# Mutating a nanobody against a Bordetella OmpR/PhoB-type domain

The target is an OmpR/PhoB-type domain-containing protein from Bordetella, possibly just one domain of it.

Target sequence: MVAGAAAISGSAGLVRPAPRGQPWRVLYQGWVLVTPTGKRIHLTSTERACFACLLDNPKRELSRAAMRAFMTATNLRSVNVAISRLRKKVQDSGDRLPLHTVHGMGYVFVGDLATQE

Starting nanobody, numbered sequentially along the chain: QVQLVESGGGLAKPGGSLRLSCVATGTLYGVLAKGWYRQAPGKDRELVAEIFSDGDTFYADSVKGRFTISRDDAKNAVYLQMSDLKSEDTAVYYCNILSLRSPRSISDYYHYWGQGTRVTVSS

Computed backbone of the complex, before any changes:
Amino acid sequence: MVAGAAAISGSAGLVRPAPRGQPWRVLYQGWVLVTPTGKRIHLTSTERACFACLLDNPKRELSRAAMRAFMTATNLRSVNVAISRLRKKVQDSGDRLPLHTVHGMGYVFVGDLATQE
Amino acid sequence: QVQLVESGGGLAKPGGSLRLSCVATGTLYGVLAKGWYRQAPGKDRELVAEIFSDGDTFYADSVKGRFTISRDDAKNAVYLQMSDLKSEDTAVYYCNILSLRSPRSISDYYHYWGQGTRVTVSS
Repeated sequence: MVAGAAAISGSAGLVRPAPRGQPWRVLYQGWVLVTPTGKRIHLTSTERACFACLLDNPKRELSRAAMRAFMTATNLRSVNVAISRLRKKVQDSGDRLPLHTVHGMGYVFVGDLATQE
Repeated sequence: QVQLVESGGGLAKPGGSLRLSCVATGTLYGVLAKGWYRQAPGKDRELVAEIFSDGDTFYADSVKGRFTISRDDAKNAVYLQMSDLKSEDTAVYYCNILSLRSPRSISDYYHYWGQGTRVTVSS
């Protein structure tokens, strides 16, 4: 049970979400994302780079500085579009990508993202 | 202390509409997402709709095209417009806000929950 604003057992008590399934994983040197339900999502070069940064960060943060380091001909707007498209790809598979924008700072992965390999 | 208050639930007929509202009070250090979950009798709580801080939305397949999530950031509010209601939509609906607990770490996030508002759809 995760603490929240109110307990909802019974008619108004706190109800906790079920534990998540398997962790999110990245396979084949970063080219395939595996969702908690086992769905396989092929990543573009930009998406792969984003996950490389997330995996290299123990807190699963993708900072603005990290994004700039892998950009050559693209800007931060292109990364934002890529993440929005990836959310749609994952949603089409029936899962929800827990990659959240933190205004002014970048992105954070709110979930269990397994260490590579 | 953060409190979330839902309203707008009630009884509806199949094909009808309801609008759920949720307003947060207290200090939120960085909202990452706002959303609606529901729990039907005998079932696990499920995510219905979510709006990310950048404006992207998520909808469960069962509600796509019928439900619309929206927000009012000035009021710390999130809304769920429910149309073409079906008996399967009968549940207690819970507001959820995912927010940072501290401005110093973007990995210190927390889910805040409302008390729930009941929606009953019956013929």

All structures and binding effects here are computed predictions, not experimental measurements.

## 1. F52H and S107A

The nanobody's F52, in CDR2, lay against target R87 and H100, while S107, in CDR3, touched target K59. With F52H and S107A present, the predicted hold on the target loosened, so the starting design remained the reference.

H52 kept both neighbors and added a hydrogen bond to target H100, and A107 touched target K59 and E61. The new bond may not have made up for a smaller, more polar ring, though losing the serine hydroxyl could also have mattered.

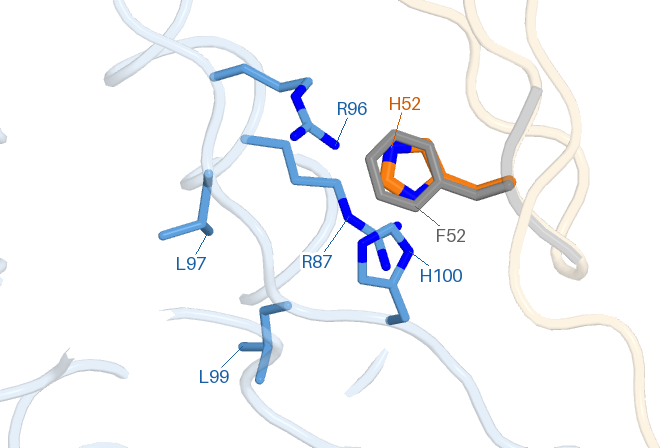
F52H near target R87, L97 and H100, with the old side chain gray, the new one orange and target residues blue. These views use one predicted model apiece and draw its polar contacts as dashes; some don't hold up in repeat predictions, and the text doesn't count them.

## 2. D56S and T57I

In CDR2, D56 hydrogen-bonded to target S84 and formed a salt bridge with R87, both on a helix, while T57 grazed target Q91. Together, D56S and T57I made little difference to predicted complex formation, and the reference stayed.

S56 only brushed target R87, and I57 had no consistent partner. The nanobody repositioned, bringing F52 against target R96 and separating D54 from target T101. The salt bridge at 56 therefore looked dispensable here, perhaps because the new contact compensated.

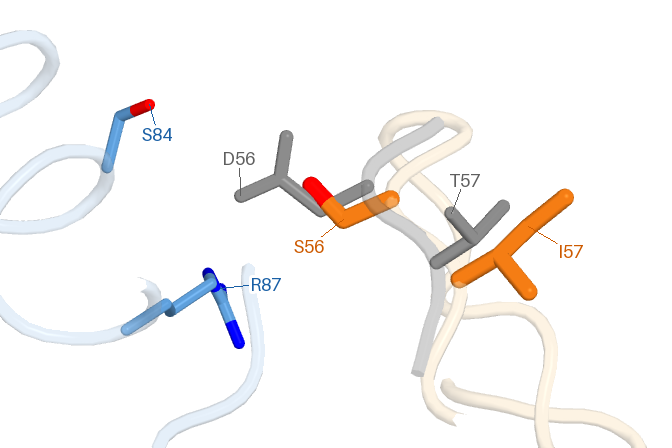
D56S and T57I, shown with target S84 and R87.

## 3. E50L, I106V and S107P

E50, in CDR2, formed a salt bridge with target R96. In CDR3, I106 rested against target E61, V102 and M105, and S107 against target K59. Bearing E50L, I106V and S107P, the nanobody was predicted to bind far less strongly and was dropped.

No reliable binding mode emerged. Leucine cannot pair with arginine's charge, valine has less reach than isoleucine, and proline restricts the backbone. Any of these could have contributed.

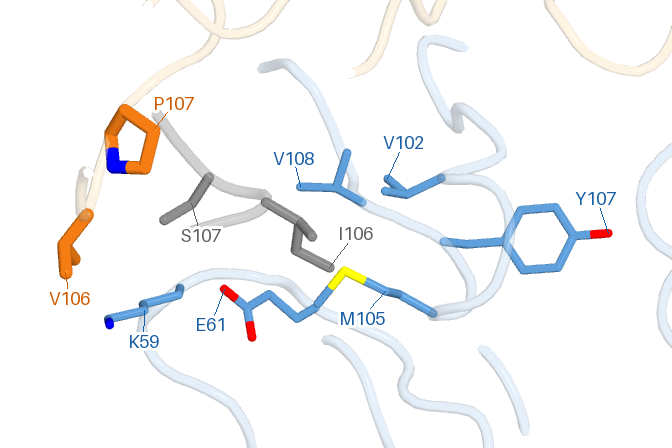
I106V and S107P laid onto the earlier design's pose, near target K59, E61, V102 and M105.

## 4. T57P, S105R and Y109W

T57 lightly touched target Q91. In CDR3, S105 skimmed target E61, and Y109 covered target V108 and V110. The computed effect of T57P, S105R and Y109W was unfavorable, leaving the reference unchanged.

In an altered binding position, P57 still grazed target Q91, R105 sat near the positively charged target K59, and W109 kept V110 but lost V108. Charge repulsion and a poorer fit over the valines were both plausible costs.

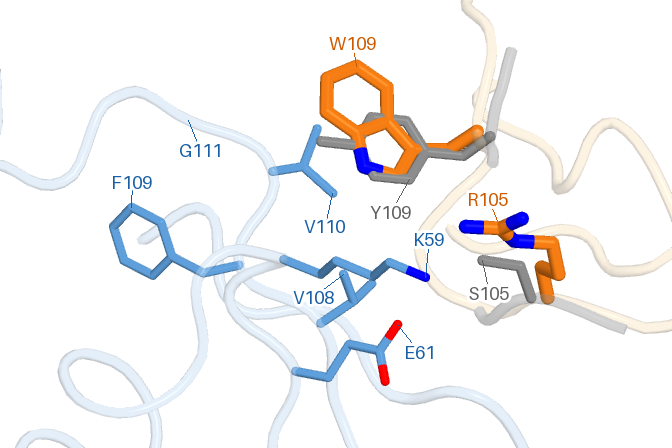
Y109W and S105R beside target K59, E61, V108 and V110.

## 5. I106Y and S107H

This variant put rings at neighboring CDR3 positions, where I106 had met target E61, V102 and M105, and S107 had met target K59. Relative to the reference, I106Y with S107H was predicted to be detrimental to binding and was not kept.

Both new residues retained those partners, but the nanobody moved, and its CDR1 residue L32 lost target V102. The bulky rings may have been accommodated at the expense of packing elsewhere.

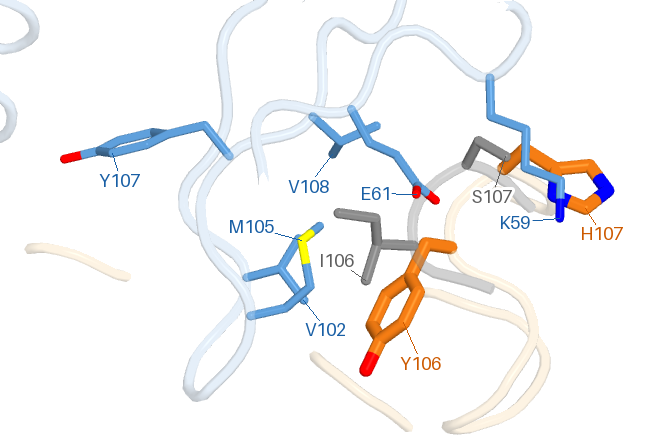
I106Y and S107H near target K59, E61, V102 and M105.

## 6. S107Q

Here only S107, the small CDR3 residue against target K59, was changed. With S107Q in place, the modelled grip loosened sharply, and the mutation was discarded.

Q107 still touched target K59, though the nanobody sat differently. The contacts alone did not explain so large a loss. One reasonable inference is that this position has little room for a longer side chain, even a polar one.

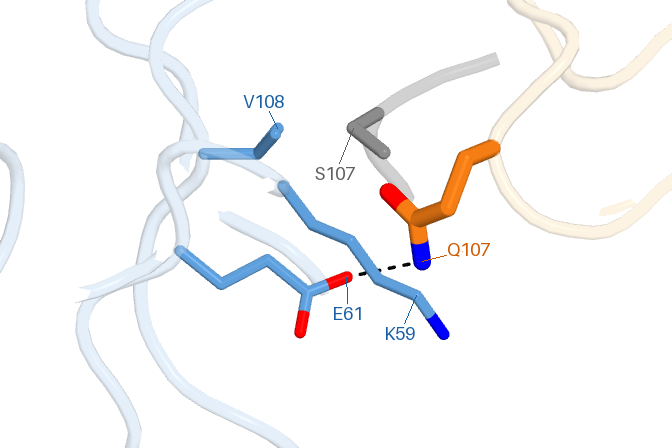
S107Q with target K59, E61 and V108.

## 7. D54E and Y59L

In CDR2, D54 formed a salt bridge with target R87 and both touched and hydrogen-bonded to target T101. Y59 made only glancing contact with target Q91. The predicted consequence of D54E and Y59L was a gain in binding, and this variant became the reference.

E54 preserved the aspartate's interactions, as suits another carboxylate. The nanobody settled differently, with the L59 backbone hydrogen-bonding to target Q91, while S53 lost its bond to the target T101 backbone. The adjusted fit may have helped, but neither mutation could be credited alone.

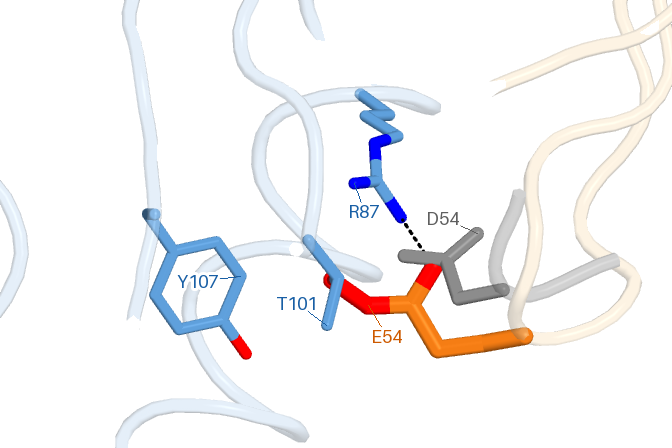
D54E beside target R87, T101 and Y107.

## 8. L32Q

L32, in CDR1, nestled against H100 and V102 on a target strand. Carrying L32Q, the nanobody was expected to bind much less strongly, so leucine stayed.

The complex could not be modelled with confidence. Glutamine is roughly leucine's size, but its amide needs hydrogen-bond partners when buried. This isolated change suggested that the patch depends on a well-fitting hydrophobic side chain.

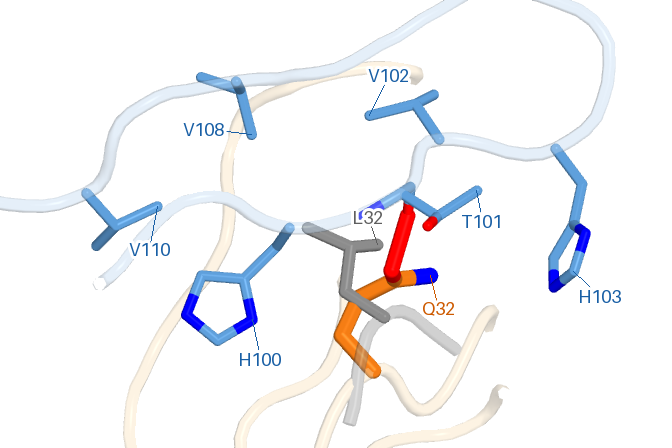
L32Q near target H100, T101 and V102.

## 9. E54Y, I106K and Y109N

E54 linked target R87 and T101, I106 lay against target E61, V102 and M105, and Y109 covered target V108 and V110. The combination of E54Y, I106K and Y109N was computed to be strongly unfavorable and was not carried forward.

No dependable placement was found. The variant removed the acid facing an arginine, put a charge beside nonpolar residues and replaced an aromatic ring with a small amide. Each was a plausible liability, but their effects could not be separated.

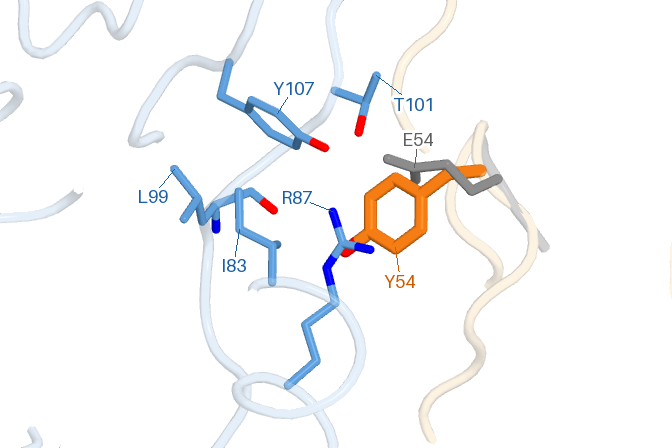
E54Y laid onto the earlier design's pose, with target R87, T101 and Y107.

## 10. L32V, L59M and Y109R

L32 contacted target H100 and V102, the L59 backbone bonded to target Q91, and Y109 sat over target V108 and V110. Compared with the reference, L32V, L59M and Y109R were predicted to be highly detrimental, and all were dropped.

Again there was no trustworthy complex to inspect. Valine may have been too short to fill leucine's place, and arginine is a questionable match for a valine patch. Methionine could in principle have kept the backbone bond.

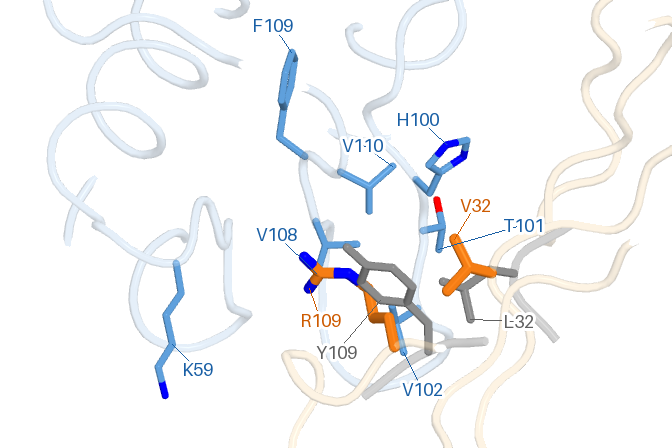
Y109R and L32V near target H100, V102, V108 and V110.

## 11. E54D, R104S and I106M

E54 engaged target R87 and T101. In CDR3, R104 had no lasting target contact, and I106 touched target E61, V102 and M105. With E54D, R104S and I106M present, the predicted hold tightened, making this the new reference.

The restored D54 kept the same interactions, and S53 regained its bond to the target T101 backbone. S104 also stayed off the target. M106 retained isoleucine's partners and additionally reached target S63 and G106. A longer, flexible side chain may follow this strand surface better, though the gain belonged to the three mutations together.

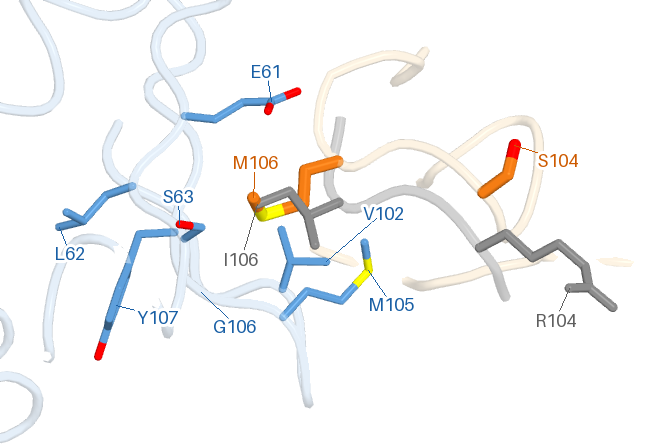
I106M and R104S with target E61, S63, V102, M105 and G106.

## 12. F58M and L100G

F58, in CDR2, lay against target Q91 and R96, while L100, in CDR3, just brushed target V102. For complex formation, F58M with L100G meant a large predicted loss, and the reference stood.

M58 left target R96 and lay along target R87, K88 and Q91, and G100 made no steady contact. As the nanobody moved, L32 lost target V102, D56 lost its packing against target R87, and M106 lost target E61. Y110 picked up target P17, but the nanobody's D61 approached the similarly charged target D92. Removing the ring and making CDR3 more flexible could each have unsettled the interface.

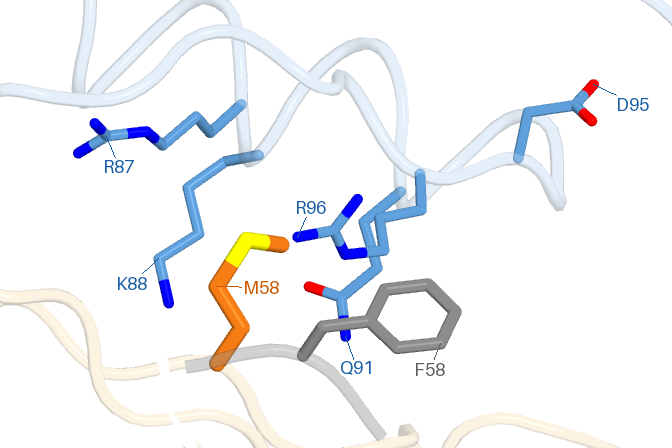
F58M among target R87, K88, Q91 and R96.

## 13. L59Y

L59 hydrogen-bonded to target Q91 through its backbone, and this mutation restored the original tyrosine. Bearing L59Y, the nanobody was predicted to bind with about the same strength, so the reference kept leucine.

Y59 made the same bond. Since that interaction uses the main chain, the choice between these side chains probably mattered little, and leucine was apparently not needed to maintain it.

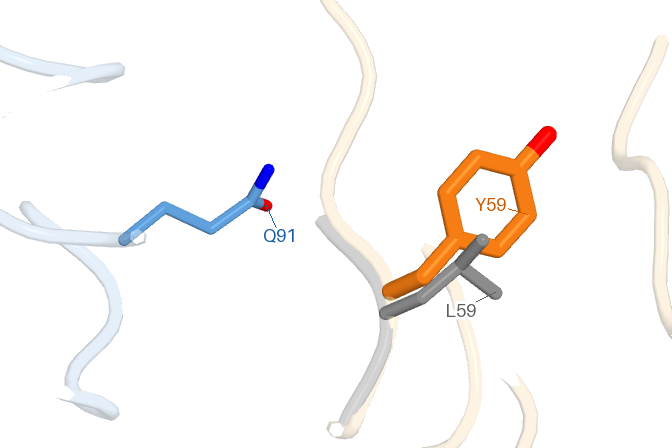
L59Y next to target Q91.

## 14. F52Y

F52 sat against target R87 and H100, and tyrosine added only a hydroxyl to its ring. F52Y was favorable for predicted binding and became part of the reference.

Y52 preserved the packing and hydrogen-bonded to the backbone of target L97, in a loop. The nanobody also adjusted so that the T57 backbone bonded to target Q91. Unlike the histidine in variant 1, tyrosine kept the full six-membered ring while adding a polar contact, which likely explains the benefit.

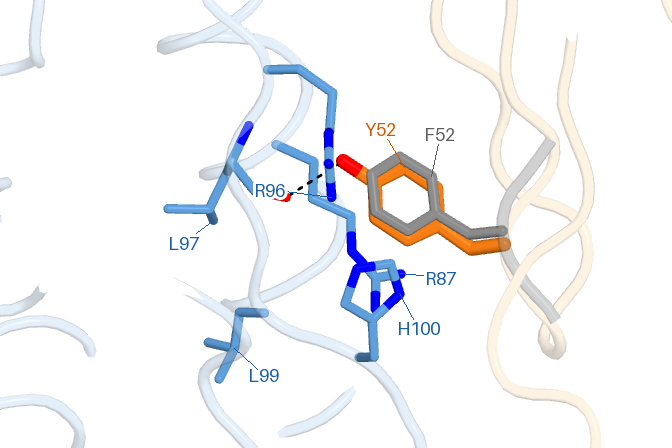
F52Y with target R87, L97 and H100.

## 15. S53A and P103G

S53, in CDR2, hydrogen-bonded to the target T101 backbone, and P103, in CDR3, grazed target M105. Relative to the reference, S53A and P103G were computed to be roughly neutral and were not adopted.

The nanobody moved, with A53 only skimming target T101 and H103, and G103 making no regular contact. The serine's bond seemed expendable, consistent with its disappearance in the improved variant 7.

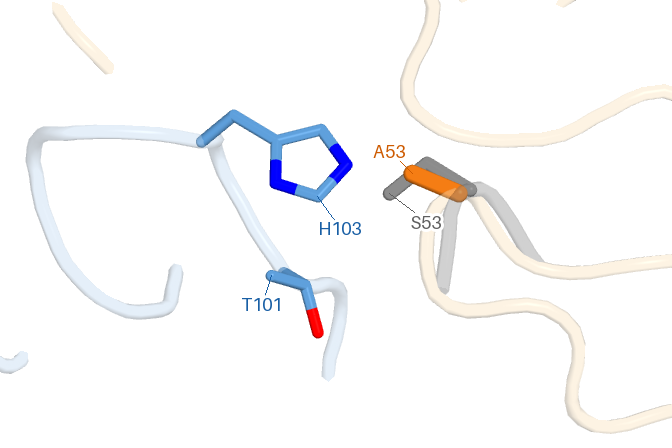
S53A near target T101 and H103.

## 16. P103D

This mutation placed an acid where P103 had made marginal contact with target M105. With P103D present, the predicted hold stayed about the same, and the reference was retained.

D103 found no stable partner, and M106 lost target G106 as the nanobody repositioned. Tolerance of both glycine and aspartate suggested that position 103 contributes little to the interface.

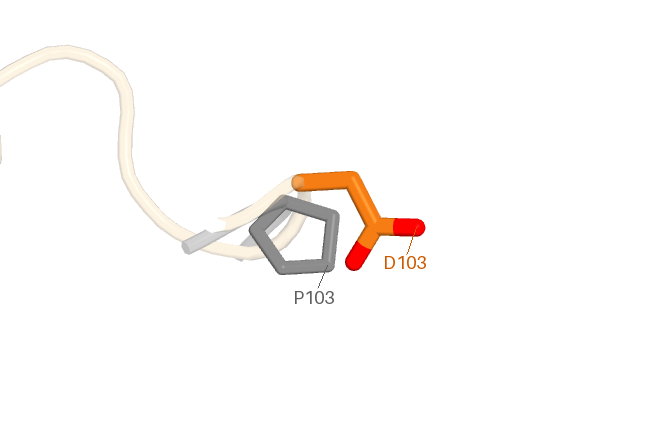
P103D, with no target residue close enough to be drawn.

## 17. Y52H, S107A and Y110F

Y52 touched target R87 and H100 and bonded to the target L97 backbone. S107 by now contacted target K59 and E61, hydrogen-bonding to E61 through both backbone and side chain. Y110, also in CDR3, had no steady partner. Together, Y52H, S107A and Y110F produced a large loss in predicted binding and were rejected.

H52 kept target R87 and hydrogen-bonded to H100, but gave up the H100 packing and the L97 bond. A107 kept its packing and backbone bond but lacked the hydroxyl's bond, and F110 touched target M1. In the changed arrangement, T57 and L59 both lost their bonds to target Q91. The weakened hydrogen-bond network probably contributed. As in variant 1, H52 and A107 came together, so neither could be blamed alone.

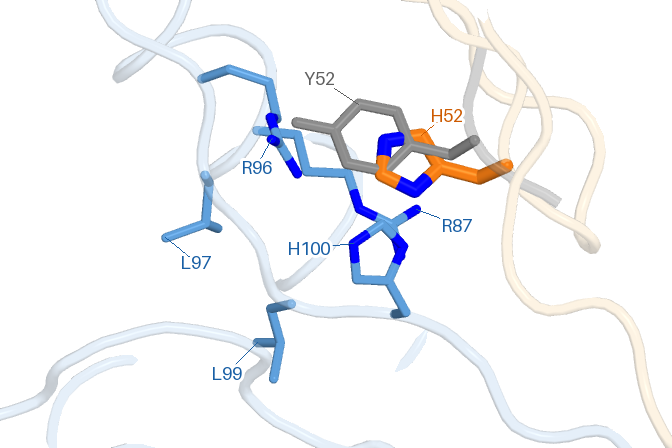
Y52H beside target R87, L97 and H100.

## 18. R101K

The nanobody's R101, in CDR3, made no sustained contact with the target. Bearing R101K, the nanobody had essentially unchanged predicted binding, so arginine stayed.

K101 also lacked a steady partner. M106 gained target Y107, while S107 lost its backbone bond to target E61. A charge-preserving swap outside the main contacts would be expected to matter little.

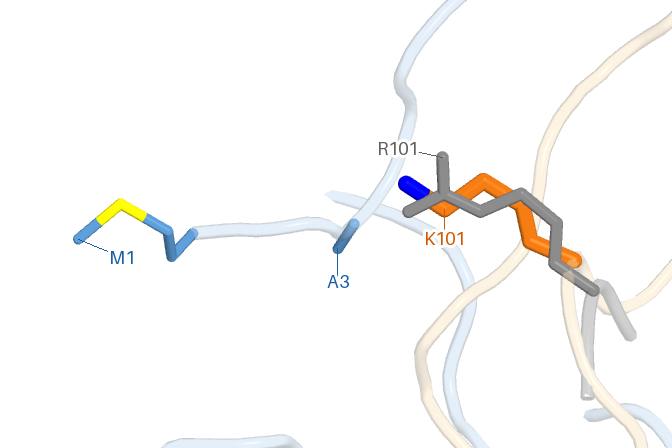
R101K, shown with target M1 and A3.

## The best design and what the target wants

The best design was variant 14, carrying F52Y, Y59L, R104S and I106M relative to the start. It was predicted to bind far better than the starting nanobody, with a confidently modelled interface.

Final sequence: QVQLVESGGGLAKPGGSLRLSCVATGTLYGVLAKGWYRQAPGKDRELVAEIYSDGDTFLADSVKGRFTISRDDAKNAVYLQMSDLKSEDTAVYYCNILSLRSPSSMSDYYHYWGQGTRVTVSS

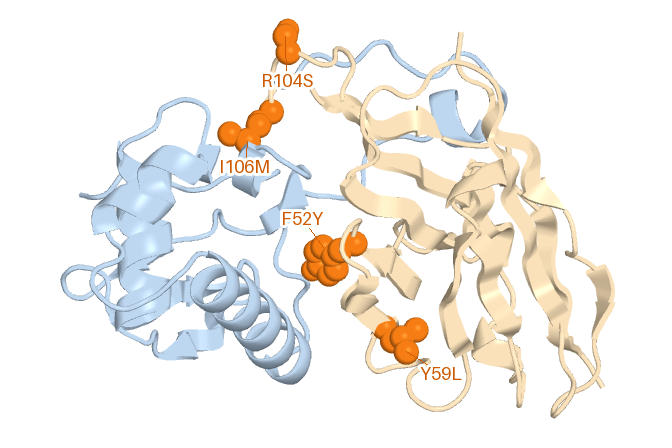
The whole final complex, with the target pale blue, the nanobody pale orange and side chains that differ from the start as orange spheres.

On the CDR2 side, the predictions favor tyrosine at 52, which packs against target R87 and H100 while bonding to the L97 backbone. They also support keeping an acid at 54 for target R87 and T101, with either aspartate or glutamate serving. E50 and F58 against target R96 look worth preserving, although neither was changed alone. Positions 57 and 59 hold target Q91 through their backbones.

Across the target's strands, the predictions favor hydrophobic coverage: leucine at 32 against target H100 and V102, methionine at 106 reaching from target E61 to G106, and tyrosine at 109 over target V108 and V110. Only position 32 was tested in isolation. Position 107 appears to want a small serine that can bond to target E61. Nanobody positions 53, 56, 59, 101 and 103 tolerated the changes tried.

The clearest things to avoid are glutamine at 32 or 107. Evidence from combined mutations also cautions against histidine at 52, rings at both 106 and 107, charged or small polar groups on the hydrophobic patches, and a positive charge beside target K59.